An asparagine near the end of a helix sits at the centre of this site, where all three CDR loops of a nanobody converge on it. It belongs to the target, a stress-response A/B barrel domain-containing protein from Acidobacteriota. All structures and outcomes here come from a prediction model and its interface score, and none has been confirmed by experiment.

Target sequence: MIVHVVLFRPRPDVSDAEREGLLESMRVAAREVPSVRGFRIGAHLDPPPTYVLGGFPSFPWIALLEFDDTAGLQAYLTHPLHRDLGTRFNATAEAALIYDYEIAEAMK

Starting nanobody: QVQLQESGGGLVQAGGSLRLSCAASGSTVTLNNGGWYRQAPGKEREFVAGIFGGGDTLYADSVKGRFTISRDNDTVYLQMNSLKPEDTAVYYCAALRFVYGGGYRMLRYWGQGTQVTVSS

Here is the predicted structure of the unmutated complex.
Amino acid sequence: MIVHVVLFRPRPDVSDAEREGLLESMRVAAREVPSVRGFRIGAHLDPPPTYVLGGFPSFPWIALLEFDDTAGLQAYLTHPLHRDLGTRFNATAEAALIYDYEIAEAMK
Amino acid sequence: QVQLQESGGGLVQAGGSLRLSCAASGSTVTLNNGGWYRQAPGKEREFVAGIFGGGDTLYADSVKGRFTISRDNDTVYLQMNSLKPEDTAVYYCAALRFVYGGGYRMLRYWGQGTQVTVSS
Repeated sequence: MIVHVVLFRPRPDVSDAEREGLLESMRVAAREVPSVRGFRIGAHLDPPPTYVLGGFPSFPWIALLEFDDTAGLQAYLTHPLHRDLGTRFNATAEAALIYDYEIAEAMK
Repeated sequence: QVQLQESGGGLVQAGGSLRLSCAASGSTVTLNNGGWYRQAPGKEREFVAGIFGGGDTLYADSVKGRFTISRDNDTVYLQMNSLKPEDTAVYYCAALRFVYGGGYRMLRYWGQGTQVTVSS
């Protein structure tokens, strides 16, 4: 399983229309791109005091996309619906970090 | 630090035109993903127009059909036609910086702004 991880911070001045456009693009991509197996968005939780480190940026949001393999990820990244989503994301985001991981069974 | 330089602002009569330009200083900034935002007195800053990697564009509804964003090498332009008094604002250029390593890091950078004033 491949997980495409997007940590992002929206612009502080994002309008309701911009936010709704981005969310709709995410729903369309999750529904219509065949290789997308899962699409989740989460909000950041404040870290426990023992993890607080100075100088690191925080990201209020995470998006997680799941694929069977790297071919599925590549099909998503080149899909017209991903391009539409990417355009809205690039208009909305102030900062982001993007990583891809291969996920194995835990407890091994 | 990345520096974006806006130019082309000024005073214009309603129905007139202006062309804004945005250029980057610093070799690590690409204007592949450039945009324009504006802030009128007493209002929050709002998105106006963006141009993105493959040449895709996005416009706010309030400017669609009147404004055109374009890109020429390291410069992003905003052609503003049929200007209205409600277009009066400080216009900010913004660009995305991408840094590649074990993943992708994206950060938006902002210019200082240029005043556009549309008189009735």

Residues are numbered sequentially along each chain, without an antibody numbering scheme. The asparagine is the target's N90, and its helix leads through a short turn into a strand, E94 to Y99. The binder's CDR3 runs along that strand, making backbone hydrogen bonds from Y104, M106 and R108, while CDR2 covers the helix. From the binder's framework, Y37 and W110 lie against the target's R11, R45 forms a salt bridge with its D13, and F47 touches its A91.

Every edit is to the binder, and each design is made from the best design so far and compared with it.

## Design 1: F52E and Y104D

With F52E in CDR2 and Y104D in CDR3, the design is far inferior by the score. F52 originally rests on the target's T87, N90 and A91, and Y104 lies against its I98. The model cannot place the variant reliably, so its contacts are unknown. Both edits bring an acid to a largely nonpolar contact, where shedding water is probably costly.

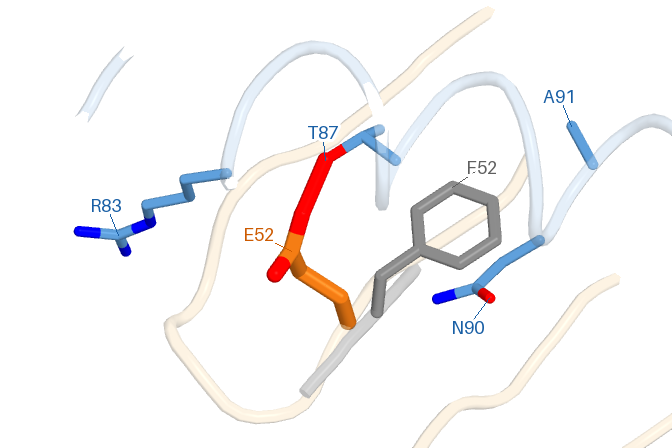
F52E beside the target's R83, T87, N90 and A91, with the old side chain gray, the new one orange and target residues blue. Dashes in these pictures mark polar contacts in a single prediction; some don't hold up in repeat predictions, and the text doesn't count them.

## Design 2: N33Y and D56Q

N33Y in CDR1 and D56Q in CDR2 give an inferior score. Before the edits, N33 hydrogen-bonds to the target's N90 and D56 forms a salt bridge with its R83. Tyrosine is much bulkier than asparagine, and neutral glutamine cannot form a salt bridge. Either could matter, but the new arrangement is too uncertain to read.

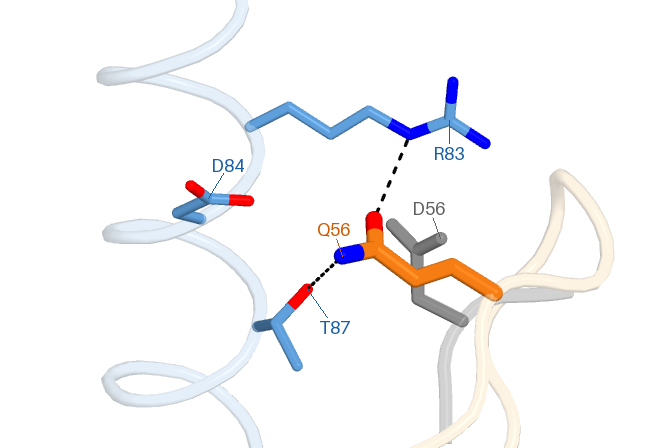
D56Q with the target's R83, D84 and T87.

## Design 3: L58F and R108G

The score rates L58F with R108G far inferior, and no dependable complex emerges. L58, in CDR2, only grazes the target's helix. R108 does much more: it lies against the target's R11 and E94 and hydrogen-bonds to the backbone of N90, A93 and E94. Glycine removes that whole side chain, making it the likelier culprit despite relieving a close approach of two positive charges.

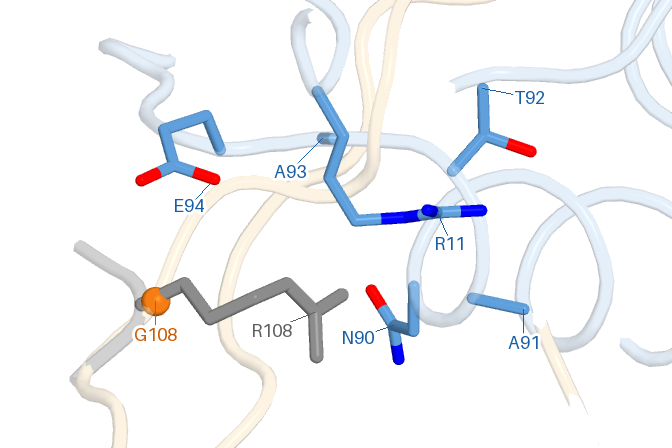
R108G, laid onto the earlier design's pose, with the target's R11 and N90 to E94.

## Design 4: G103F and R105K

Two CDR3 edits, G103F and R105K, are together inferior by the score. G103 starts out brushing the target's I98 and Y99, and R105 rests on its L97. The variant's placement is unclear. Lysine keeps the charge but loses arginine's flat tip, while phenylalanine may restrict a bend that glycine allows.

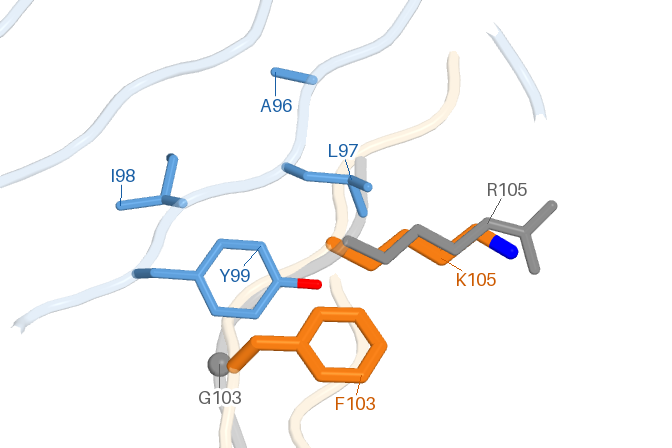
G103F and R105K along the target's A96, L97, I98 and Y99.

## Design 5: L96H and G103M

Combining L96H and G103M in CDR3 proves far inferior by the score. The binder's L96 presses against the target's N90, and histidine substitutes a rigid, polar ring. Methionine again adds bulk where glycine skims the strand. With no trustworthy model of the complex, the two effects cannot be separated.

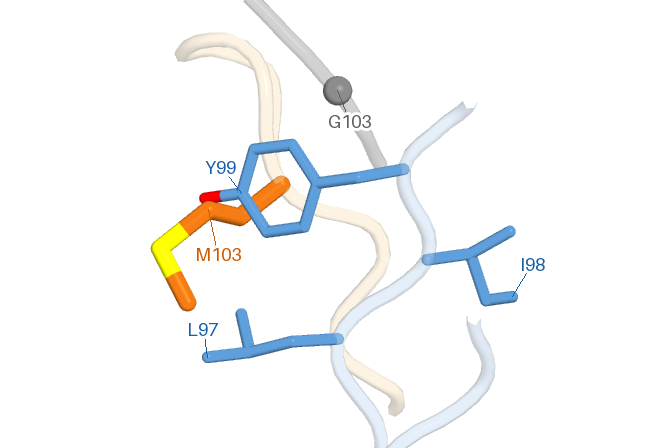
G103M, laid onto the earlier design's pose, near the target's L97, I98 and Y99.

## Design 6: F52N and L107G

F52N paired with L107G scores as far inferior, and the binder's position becomes uncertain. Asparagine offers less surface than the ring that covers the target's T87, N90 and A91, and glycine deletes the CDR3 side chain resting on its A95. Lost nonpolar contact on both helix and strand is a plausible cause.

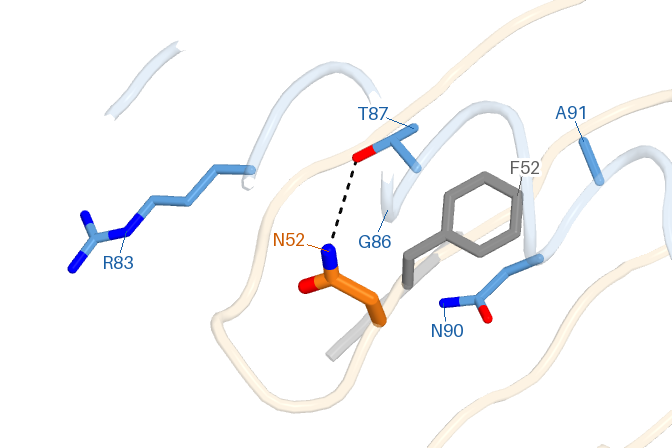
F52N with the target's R83, G86, T87, N90 and A91.

## Design 7: L96W and M106V

A far inferior score follows L96W and M106V. The binder's M106 normally reaches the target's F89, A93 and A96, between helix and strand. Short, branched valine probably cannot reach as far, and tryptophan may crowd the target's N90. These are inferences from the old contacts, since the new ones are unresolved.

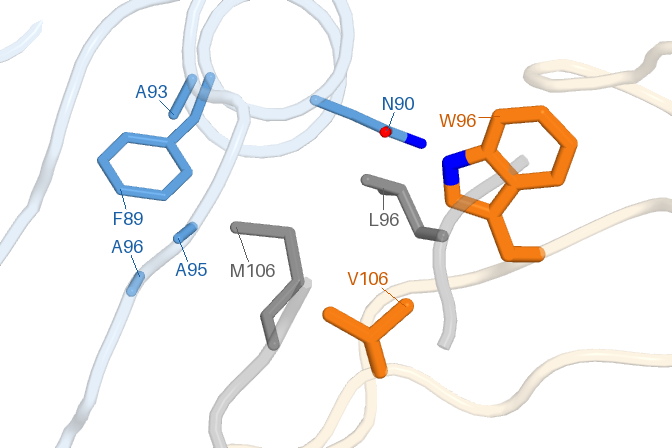
M106V and L96W among the target's F89, N90, A93, A95 and A96.

## Design 8: L96Q and R108V

L96Q with R108V is also far inferior by the score and leaves the model unsure of the fit. Glutamine makes the contact with the target's N90 more polar. Valine, unlike arginine, has no side-chain donors for the backbone carbonyls at the end of the helix, which may be the larger loss.

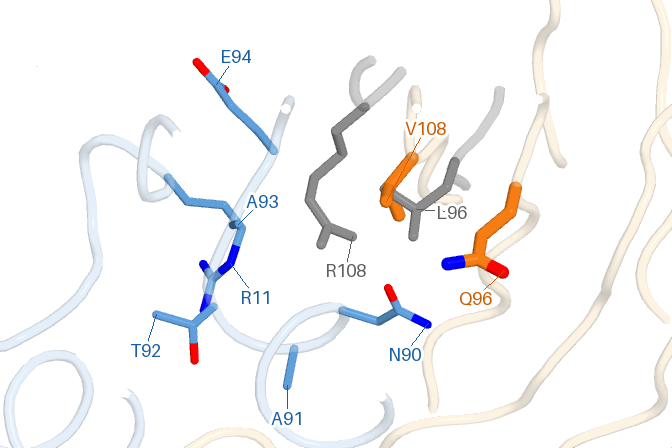
R108V and L96Q near the target's R11 and N90 to E94.

## Design 9: Y104R and R108I

By the score, Y104R and R108I make a far inferior design, again without a reliable placement. Arginine puts a charge beside the target's hydrophobic I98, and isoleucine puts a hydrocarbon where the binder had donated hydrogen bonds. Each seems poorly matched to its surroundings.

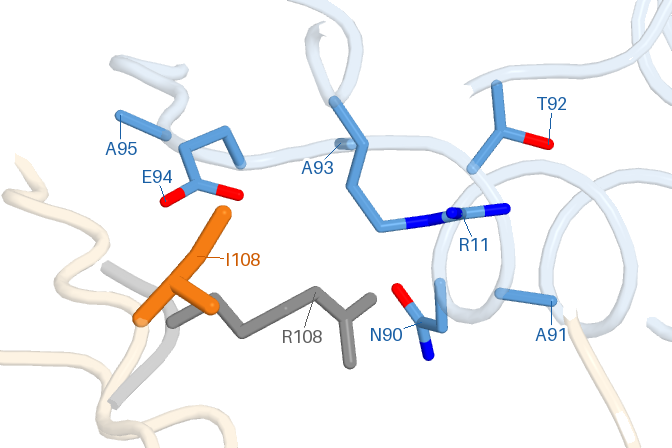
R108I, laid onto the earlier design's pose, with the target's R11 and N90 to A95.

## Design 10: M106T and R108K

The pair M106T and R108K comes out far inferior by the score, with no well-defined complex. Threonine is short and polar for the space beside the target's F89. Lysine preserves the positive charge but cannot spread hydrogen bonds as arginine's guanidinium group does. Charge alone may be insufficient, although M106T could account for the result.

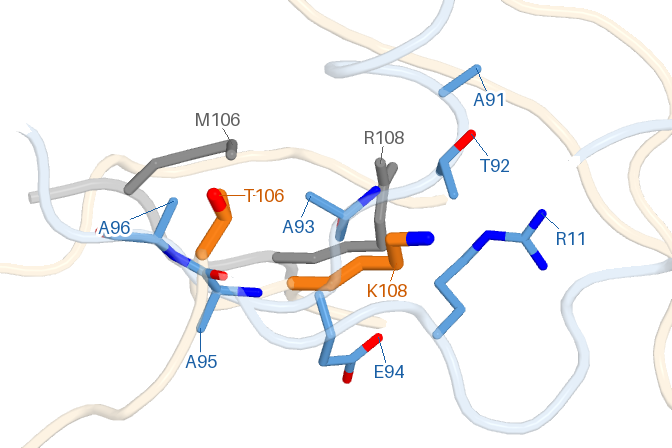
R108K and M106T, laid onto the earlier design's pose, with the target's R11 and A91 to A96.

## Design 11: F52Y and Y104I

With F52Y and Y104I, the design is far superior by the score, and both edits are carried forward. Y52 covers the target's T87, N90 and A91, as phenylalanine did. I104 keeps both the backbone hydrogen bond and the side-chain contact with the target's I98, and the binder's M106 gains contact with its A95.

Isoleucine favors strand conformations and may settle CDR3 against the target, while tyrosine preserves the ring over the helix. So small a change in contacts does not fully explain the gain, and neither edit can be credited alone.

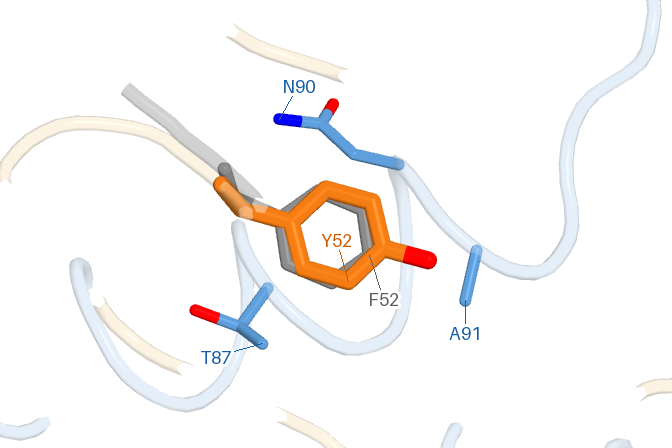
F52Y over the target's T87, N90 and A91.

## Design 12: L58Y and R105W

Adding L58Y and R105W yields a far inferior score. Y58 grazes the target's T87 and R88 but no longer its A91, and W105 rests on its L97 as arginine did. Elsewhere, the binder's N33 loses its hydrogen bond to the target's N90, D56 its close packing with R83, and M106 its contact with A93. The larger rings may shift the binder without gaining anything.

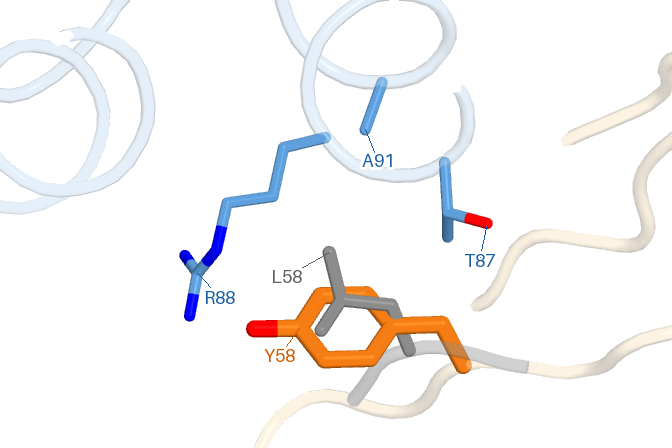
L58Y beside the target's T87, R88 and A91.

## Design 13: D56L and F98W

The score places D56L with F98W far below the best design so far, and this inferior variant has no clear position on the target. Leucine cannot keep the salt bridge to the target's R83. Tryptophan enlarges a CDR3 residue that only just reaches its N90. Lost charge pairing would fit this result and that of D56Q, though neither edit stands alone.

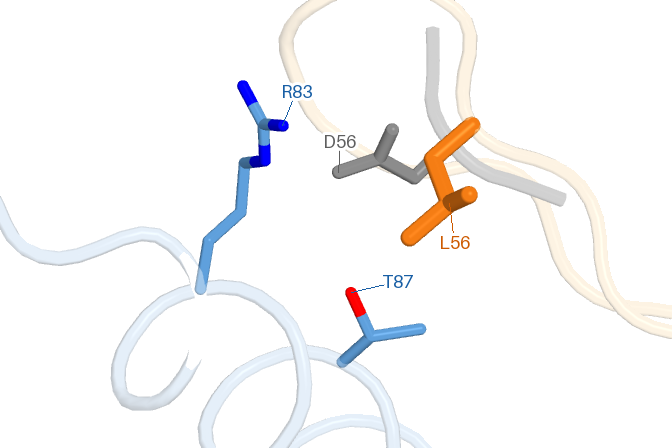
D56L, laid onto the earlier design's pose, with the target's R83 and T87.

## Design 14: G54E and V99T

G54E in CDR2 and V99T in CDR3 are together superior by the score, and both are kept. Neither position had a steady target contact. E54 now lightly touches the target's R83, T99 still makes no lasting contact, and the binder's N33 loses its hydrogen bond to the target's N90. A second acid near R83 may add electrostatic attraction, but no new salt bridge appears, and the contacts leave the gain largely unexplained.

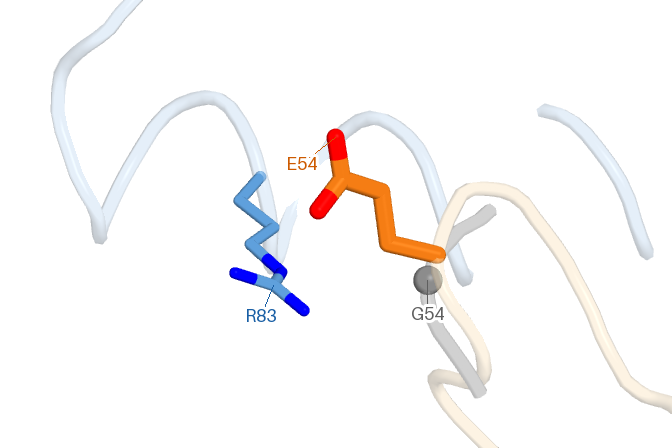
G54E near the target's R83.

## Design 15: Y52F and R108I

Reverting with Y52F while adding R108I is far inferior by the score, and the complex becomes uncertain. Phenylalanine made the same helix contacts as tyrosine in the starting design. Suspicion therefore falls mainly on the loss of arginine's hydrogen bonds to the target's backbone, though the reversion may contribute.

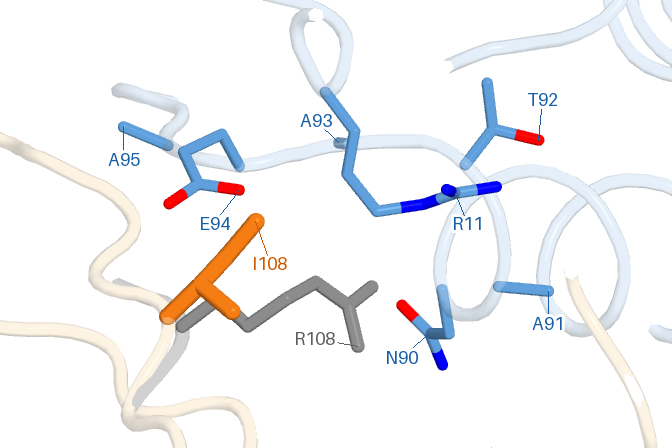
R108I, laid onto the earlier design's pose, beside the target's R11 and N90 to A95.

## Design 16: N33F and L96Y

For N33F with L96Y, the score is far inferior. F33 only brushes the target's N90, as asparagine now does. Y96 keeps leucine's contact with N90 and adds a hydrogen bond to its backbone, and the binder's L58 gains contact with the target's T87. However, the binder's L107 loses the target's A95, and W110 loses its hydrogen bond to E94. The gains at the helix seem to come at the strand's expense.

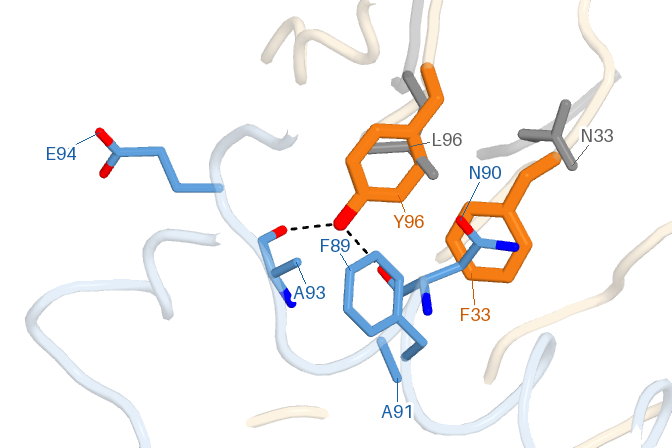
L96Y and N33F with the target's F89, N90, A91, A93 and E94.

## Design 17: F98Y and G103D

The CDR3 edits F98Y and G103D leave the design far inferior by the score. Both turn glancing contacts into hydrogen bonds: the binder's Y98 to the target's N90, and D103 to the target's Y99, which it also rests against. Meanwhile the binder's M106 loses contact with the target's F89. New bonds at the edges may not repay that hydrophobic loss, or the loss of glycine's flexibility.

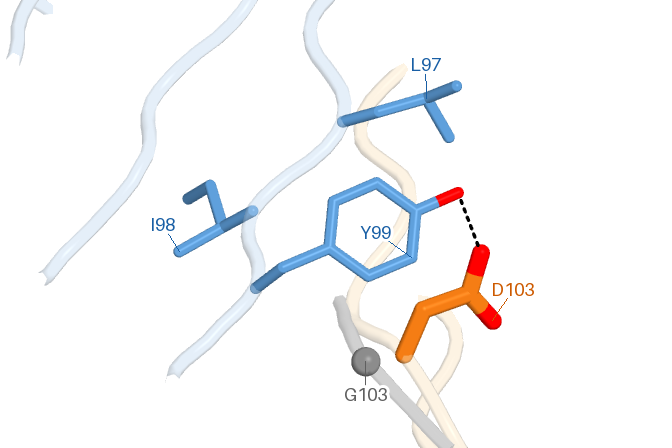
G103D beside the target's L97, I98 and Y99.

## The overall best

Design 14 is the best overall. It carries F52Y, G54E, V99T and Y104I, has a confidently predicted interface, and is far superior to the start by the score.

Final sequence: QVQLQESGGGLVQAGGSLRLSCAASGSTVTLNNGGWYRQAPGKEREFVAGIYGEGDTLYADSVKGRFTISRDNDTVYLQMNSLKPEDTAVYYCAALRFTYGGGIRMLRYWGQGTQVTVSS

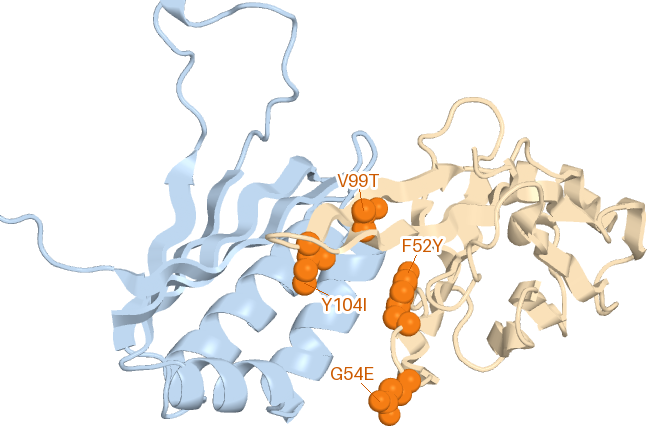
The whole final complex, with the target pale blue, the binder pale orange and side chains that differ from the start as orange spheres.

## What this target wants from a binder

Because every design changes two residues, preferences at single positions remain inferences. Along the target's strand, the predictions favor a CDR3 that pairs backbone to backbone with I98, A96 and E94. That loop does best with hydrophobic isoleucine at 104, long, flexible methionine at 106 reaching the target's F89, and arginine at 108 bonding to the backbone around the helix end. Every design replacing M106 or R108 scores far lower. The binder's R105 and L107 cover the target's L97 and A95.

On the helix, the predictions favor an aromatic ring at binder position 52, leucines at 58 and 96, and acidic residues at 56 and perhaps 54 facing the target's R83. The framework contacts of Y37, R45, F47 and W110 persist, though no edit tests them.

The predictions disfavor designs with a charge at binder position 104, a small polar or acidic residue at 52, any tested replacement of G103, or bigger rings at 33, 58, 96, 98 and 105. They favor preserving the close fit along the strand over adding hydrogen bonds that disturb it.